# A nanobody on a lysine-rich face of a Tudor domain

The surface covered in this study belongs to the hypervirulence associated protein TUDOR domain-containing protein. It consists of a strand rich in glutamine and lysine, flanked by loops that carry further lysines. The binder is a nanobody of 120 residues.

Target sequence: MTDGEKSLKKGDKVTWRSHGEDVHGTVQQKITKRTEAAGRTVAASPDDPQYRVKSDKSGRDAVHKPGALRHD

Starting nanobody: QVQLQESGGGLVQAGGSLRLSCAASGSTDDIWAMGWYRQAPGKEREQVAGIGWDGWTNYADSVKGRFTISRDNDTVYLQMNSLKPEDTAVYYCAAGDDSNISEESDVDYWGQGTQVTVSS

Here is the predicted structure of the unmutated complex.
Amino acid sequence: MTDGEKSLKKGDKVTWRSHGEDVHGTVQQKITKRTEAAGRTVAASPDDPQYRVKSDKSGRDAVHKPGALRHD
Amino acid sequence: QVQLQESGGGLVQAGGSLRLSCAASGSTDDIWAMGWYRQAPGKEREQVAGIGWDGWTNYADSVKGRFTISRDNDTVYLQMNSLKPEDTAVYYCAAGDDSNISEESDVDYWGQGTQVTVSS
């Protein structure tokens, strides 16, 4: 929990990679179960959550595991 | 670790209004959505309204246009207008660690309930 793994919170500003570029955005939702999001099946679970993020520039959504998201 | 406390229930005549409140306390960083369910005698508990931290809202068809959910920090409200006898139920505050609490099984925390009775 506290060991160097970043804790993601509602509204955090984050950066991720998309199509070879850094994309800046905001954490919108936490997903803890299998669902459809951002045009794909998201295989999340309570022990393996994923987060829906929204690009600040384009407004498009993406879903990523915590390890793919860098705090700004 | 999260406690939910409802208030605002009571007896009201048909056509009247009530405003329910639910204050969350404890580990509220774990809450990604809040909402209201209700259970009438002899019926299954059903979702009334939900609100995500990102501001997205949803409503049961039976209450659209009459009920409004809103949030102020860790407190959620349900404004109930044009009340009907079929709205009589125990209303439960609900909260989840997941942003989707549209199914009863997705709810992680429940309040103790507040009675709403609508007389004809």

Numbering runs sequentially along each chain, without an antibody scheme. All structures and binding effects described here are computed, and none is measured. Each trial makes its replacements in the parent, the best design up to that point, and is compared with it.

## p.Asp97Leu/p.Asn100Asp

In the binder's CDR3, Asp97 forms a salt bridge with target Lys30, and the backbone of Asn100 hydrogen-bonds to target Lys33. Provided both replacements are present, the binder's hold is predicted to loosen, so the parent stays. The variant cannot be placed reliably. Leucine offers lysine no polar partner, a plausible cost, but either replacement could be responsible.

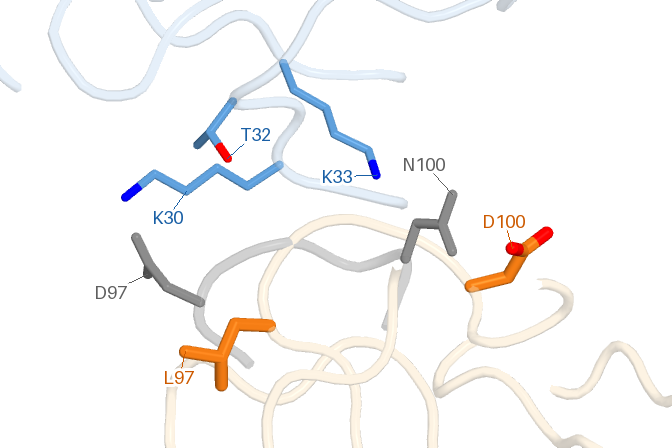
The p.Asp97Leu/p.Asn100Asp replacements are shown near target Lys30, Thr32 and Lys33, with old side chains gray, new ones orange and target residues blue. Throughout, dashed lines are the polar contacts of just the one model drawn; the text counts only contacts that most of the models share.

## p.Thr28Asn/p.Asp54Glu

Binder Thr28, in CDR1, hydrogen-bonds through its backbone to target Lys10, while Asp54, in CDR2, hydrogen-bonds to target Gln29. Applied together, these replacements yield a tighter predicted binder, which becomes the parent. Asn28 keeps the backbone bond, and Glu54 gives up its hydrogen bond to lie against target Gln28. Glutamate's longer reach may help, although its contribution is not isolated.

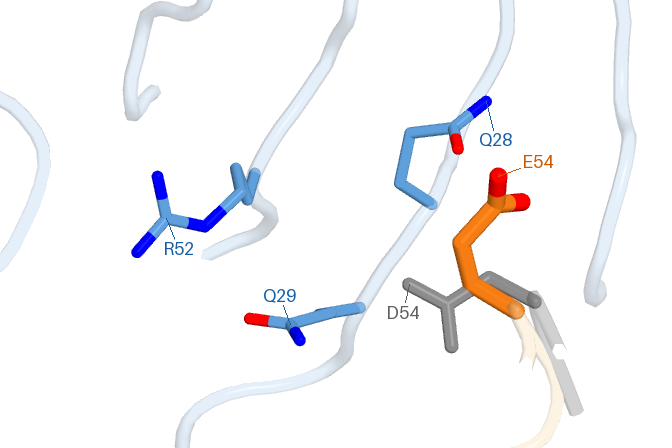
The p.Asp54Glu replacement is shown with target Gln28, Gln29 and Arg52.

## p.Trp32Asp/p.Ser99Glu

Binder Trp32, in CDR1, nestles among target Lys9, Lys10, Val27, Gln29, Lys30 and Tyr51. Binder Ser99, in CDR3, rests against target Gln29 and hydrogen-bonds to the backbone of Lys30. If both are replaced, predicted binding falls steeply, and the parent is retained. No dependable binding mode emerges. Aspartate probably cannot substitute for the broad indole ring, and glutamate may crowd the strand, however well their charges suit lysine.

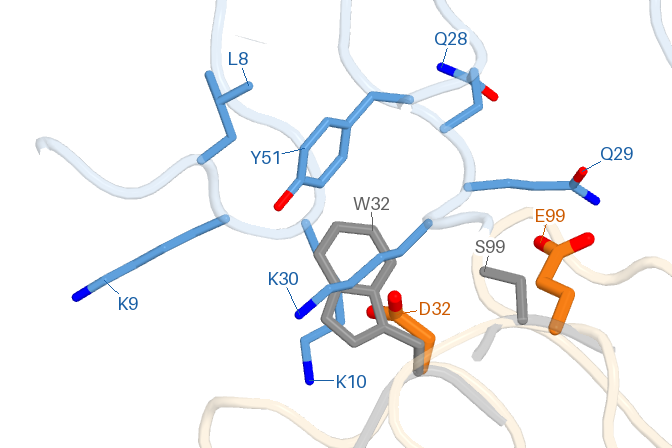
The p.Trp32Asp/p.Ser99Glu variant is laid onto the parent's pose beside target Leu8, Lys9, Lys10, Gln28, Gln29, Lys30 and Tyr51.

## p.Asp98Thr

Binder Asp98, in CDR3, hydrogen-bonds to target Thr32, including its backbone, and forms a salt bridge with Lys33. With threonine here, computed binding improves, and the replacement is carried forward.

Thr98 gives up the salt bridge but presses against target Thr32, hydrogen-bonds to it and reaches the backbone of Lys30. Elsewhere, binder Glu54 shifts from target Gln28 to a hydrogen bond with Gln29, binder Asp97 loses its packing against Lys30, and binder Asn100 loses its bond to Lys33. A close fit to the strand appears to outweigh an ion pair, for which water competes.

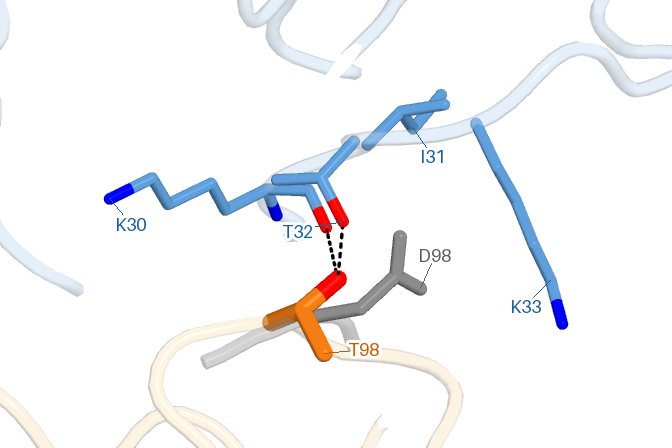
The p.Asp98Thr replacement is shown with target Lys30, Ile31, Thr32 and Lys33.

## p.Glu54Tyr/p.Asp106Trp

Binder Glu54 lies against target Gln29 and hydrogen-bonds to it, while Asp106, in CDR3, pairs with target Lys33. The model suggests that these replacements leave affinity far lower than before, so neither is kept. The variant's position is uncertain. Exchanging carboxylates for bulky rings may both crowd the interface and weaken its attraction to this basic surface.

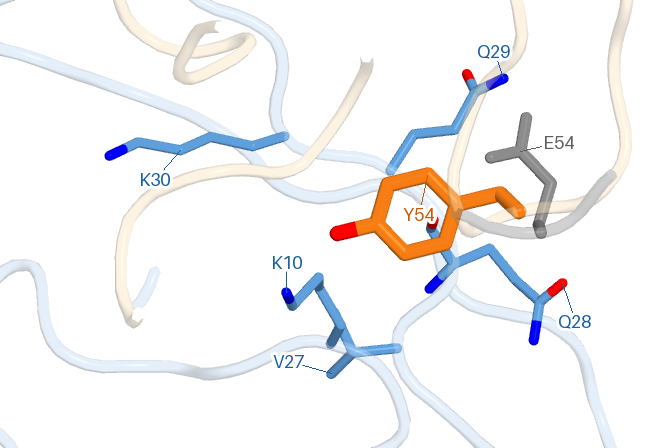
The p.Glu54Tyr replacement is laid onto the parent's pose beside target Lys10, Val27, Gln28, Gln29 and Lys30.

## p.Gly52Ala/p.Asp97Asn

Binder Gly52, in CDR2, has no persistent target contact, and Asp97 retains its salt bridge with target Lys30. With both replacements present, the hold is expected to tighten, and the variant becomes the parent. Ala52 grazes target Gln29, Asn97 hydrogen-bonds to Lys30, and binder Glu54 regains contact with target Gln28. A neutral amide apparently suffices for this lysine, and alanine may stiffen CDR2, but the gain belongs to the pair.

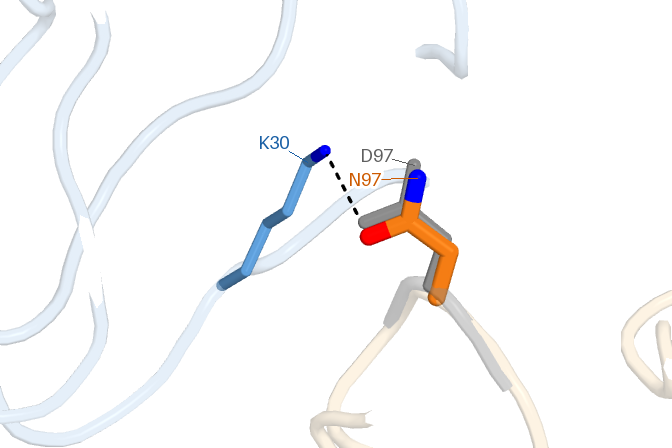
The p.Asp97Asn replacement is shown with target Lys30.

## p.Asn28Gln/p.Asn100Tyr

Binder Asn28 bonds through its backbone to target Lys10, and Asn100 now only brushes target Lys33. These replacements yield a looser predicted binder and are dropped. Gln28 preserves the backbone bond, while Tyr100 hydrogen-bonds to target Gln29 and lies across Gln29, Ile31 and Thr35. At target Lys33, binder Ser102 gains a hydrogen bond and binder Glu103 loses a salt bridge. The added contact may come at the expense of a favorable CDR3 conformation.

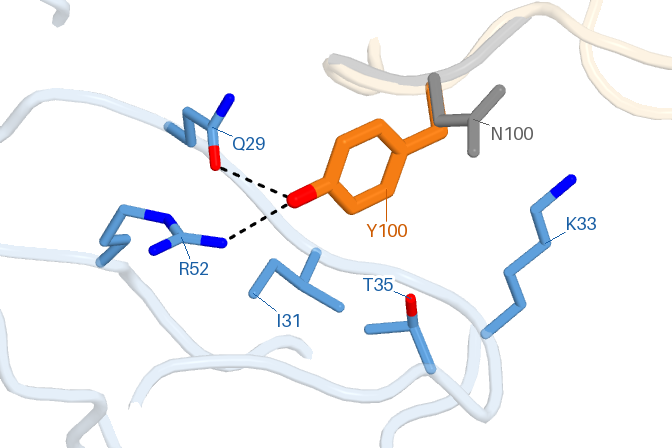
The p.Asn100Tyr replacement is shown with target Gln29, Ile31, Lys33, Thr35 and Arg52.

## p.Asn100Gln

This trial lengthens binder Asn100, with its marginal contact to target Lys33, by a methylene group. If it is applied, predicted binding drops sharply, so asparagine stays. Gln100 is similarly peripheral, and the salt bridge from binder Glu103 to target Lys33 again disappears. The contacts do not explain so large a loss. Asparagine may help shape the loop, which would also fit the setbacks involving aspartate and tyrosine.

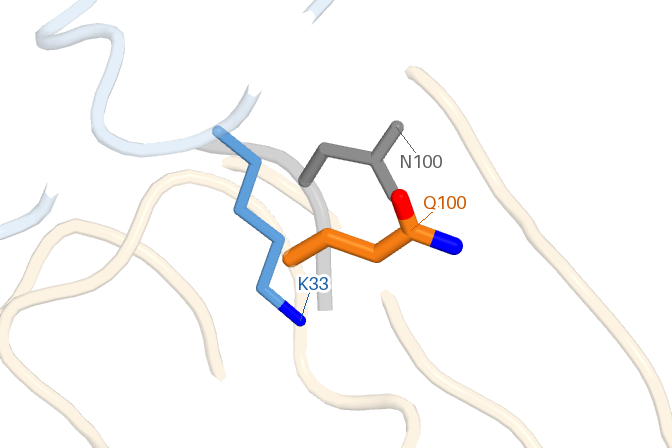
The p.Asn100Gln replacement is shown with target Lys33.

## p.Thr98Ser

Binder Thr98 sits against target Thr32 and hydrogen-bonds to it and to the backbone of Lys30. With serine, computed binding deteriorates, and threonine is retained. Ser98 keeps the contacts with Thr32 but loses the bond to Lys30, although the backbone of binder Asn97 gains one to that lysine. Threonine's methyl group probably helps orient its hydroxyl toward the strand.

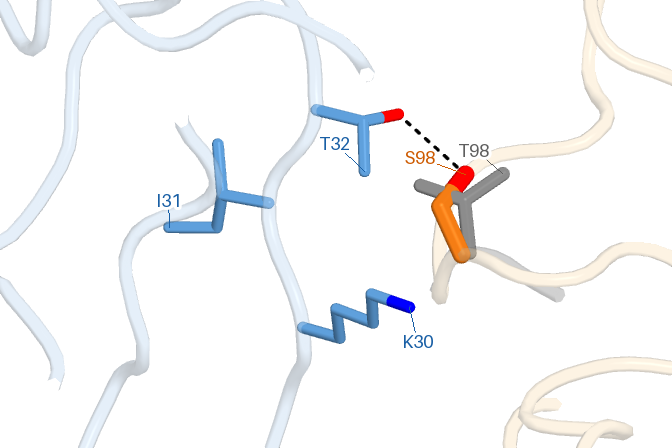
The p.Thr98Ser replacement is shown with target Lys30, Ile31 and Thr32.

## p.Asp29Glu

Binder Asp29, in CDR1, makes glancing contact with target Lys9 and Lys10. The model suggests that glutamate leaves affinity about where it was, and the parent is unchanged. Glu29 skims only Lys10. At this edge of the interface, side-chain length seems to matter little when the charge is preserved.

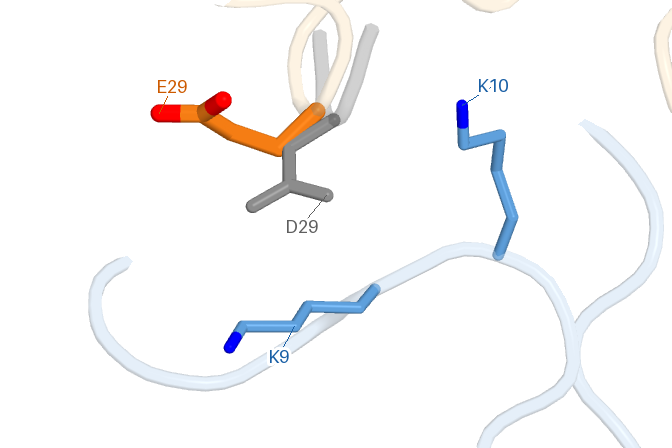
The p.Asp29Glu replacement is shown with target Lys9 and Lys10.

## p.Glu54Asp/p.Thr98Asp

Binder Glu54 contacts target Gln28 and hydrogen-bonds to Gln29, while Thr98 engages target Thr32 and the backbone of Lys30. Provided both revert to aspartate, the hold is predicted to loosen, so the parent stands.

Asp54 touches both glutamines but lacks the hydrogen bond. Asp98 trades the bond to Lys30 for its original contacts with Thr32 and Lys33. Binder Asn97 settles against target Lys30, and binder Asn100 regains its backbone bond to Lys33, but binder Glu103 loses its salt bridge there. Asp98 may therefore only displace another partner of that lysine, though Asp54 could share the cost.

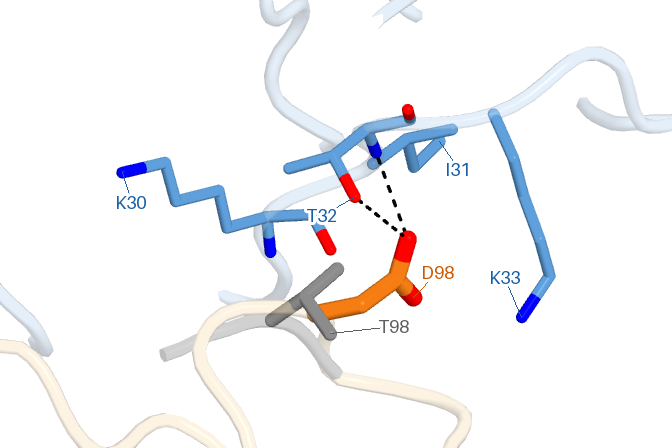
The p.Thr98Asp replacement is shown with target Lys30, Ile31, Thr32 and Lys33.

## p.Asn28Tyr/p.Ser102Trp

Binder Asn28 supplies a backbone bond to target Lys10, and Ser102, in CDR3, lightly contacts target Lys33. Together these replacements yield a much looser predicted binder, and neither is adopted. No trustworthy pose is available to explain the loss. Either large ring might disturb its own loop.

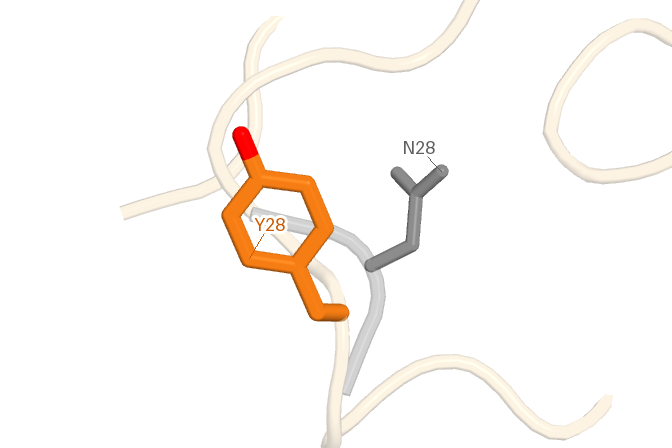
The p.Asn28Tyr replacement is shown, with no target residue close enough to be drawn.

## p.Asp29Ser/p.Thr98Leu

Binder Asp29 borders target Lys9 and Lys10, and Thr98 hydrogen-bonds to target Lys30 and Thr32. If both are replaced, binding is expected to fall greatly, and the parent remains. The variant has no well-defined placement. Leucine's side chain cannot make threonine's hydrogen bonds, and serine removes a charge near the lysines, so both may contribute.

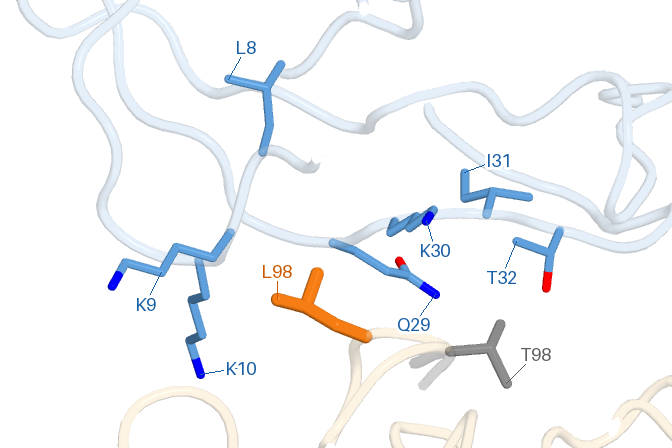
The p.Thr98Leu replacement is shown with target Leu8, Lys9, Lys10, Gln29, Lys30, Ile31 and Thr32.

## p.Asn28Ser

Binder Asn28 reaches target Lys10 through its backbone. With serine, computed binding holds roughly steady, and the parent keeps asparagine. Ser28 makes the same bond, as threonine and glutamine do, suggesting that small polar side chains can be exchanged here at little cost.

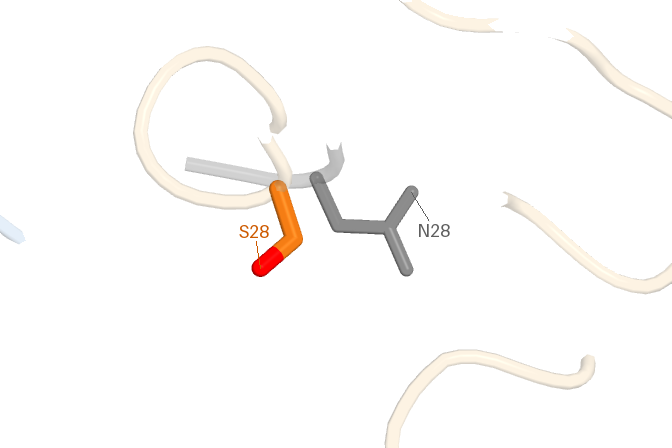
The p.Asn28Ser replacement is shown, with no target residue close enough to be drawn.

## p.Trp56Thr

Binder Trp56, in CDR2, makes only slight contact with target Gln29. The model suggests that threonine leaves affinity higher than before, and this variant becomes the parent. Thr56 is just as loosely associated with Gln29, so the contacts do not account for the gain. Removing a large, little-used ring may let CDR2 settle more easily.

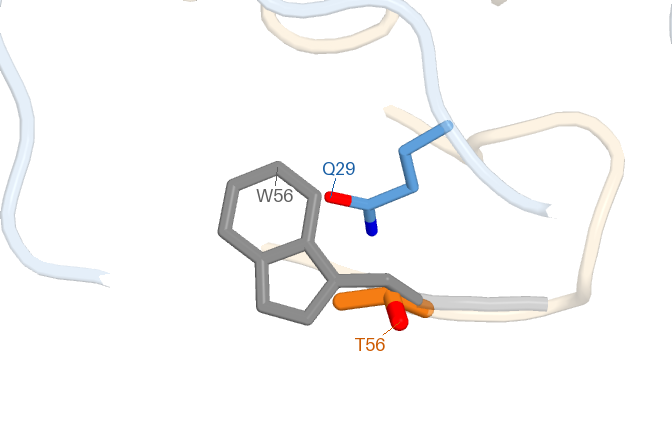
The p.Trp56Thr replacement is shown with target Gln29.

## p.Glu54Pro/p.Thr56Ala

Binder Glu54 rests against target Gln28 and Gln29 and hydrogen-bonds to the latter, which Thr56 also grazes. With both replacements present, the hold is predicted to loosen, and the parent is kept. Pro54 only skirts target Gln28 and Arg52, Ala56 has no lasting contact, and binder Trp53 now leans on target Gln28. The lost hydrogen bond and proline's backbone constraint are plausible causes, although alanine may also contribute.

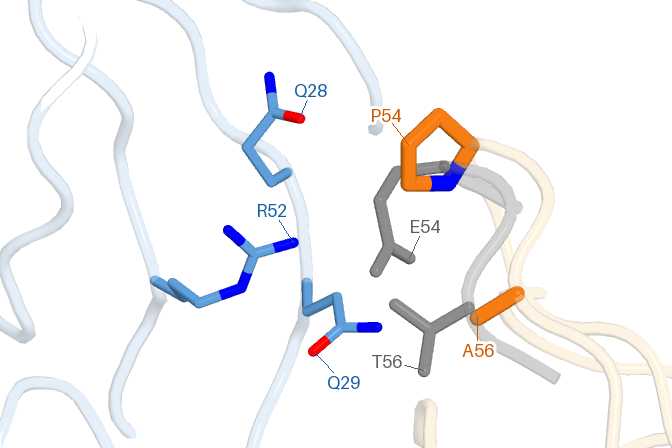
The p.Glu54Pro/p.Thr56Ala replacements are shown with target Gln28, Gln29 and Arg52.

## The resulting design

The best design carries p.Thr28Asn/p.Gly52Ala/p.Asp54Glu/p.Trp56Thr/p.Asp97Asn/p.Asp98Thr. It is predicted to bind far better than the starting nanobody, with moderate confidence in the modelled interface.

Final sequence: QVQLQESGGGLVQAGGSLRLSCAASGSNDDIWAMGWYRQAPGKEREQVAGIAWEGTTNYADSVKGRFTISRDNDTVYLQMNSLKPEDTAVYYCAAGNTSNISEESDVDYWGQGTQVTVSS

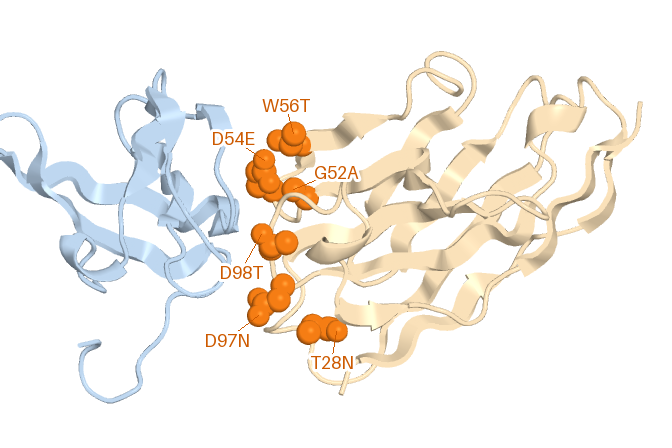
The whole final complex is shown with the target pale blue, the binder pale orange and side chains that differ from the start as orange spheres.

## What the target asks of a binder

The predictions favor a broad aromatic side chain at the center and compact polar ones along the strand. Binder Trp32 lies between the target's lysine loop and its strand, while binder Trp53 covers target Lys10 and Gly11. Binder Asn97, Thr98 and Ser99 supply hydrogen bonds to target Lys30 and Thr32, with threonine preferred over serine or aspartate at position 98. Binder Glu54 suits target Gln28 and Gln29.

At the margins, binder Asp29 and Asp106 form salt bridges with target Lys9 and Lys33, and the backbones of binder Asn28 and Ile31 bond to target Lys10. The predictions also favor asparagine at binder position 100 and threonine over tryptophan at 56, although neither makes much contact.

They disfavor combinations that introduce large rings at the periphery, leucine at binder position 97 or 98, or acids at 32 and 99, though paired replacements leave individual blame uncertain. Despite the target's many lysines, fit and well-placed hydrogen bonds appear to count for more than additional negative charge.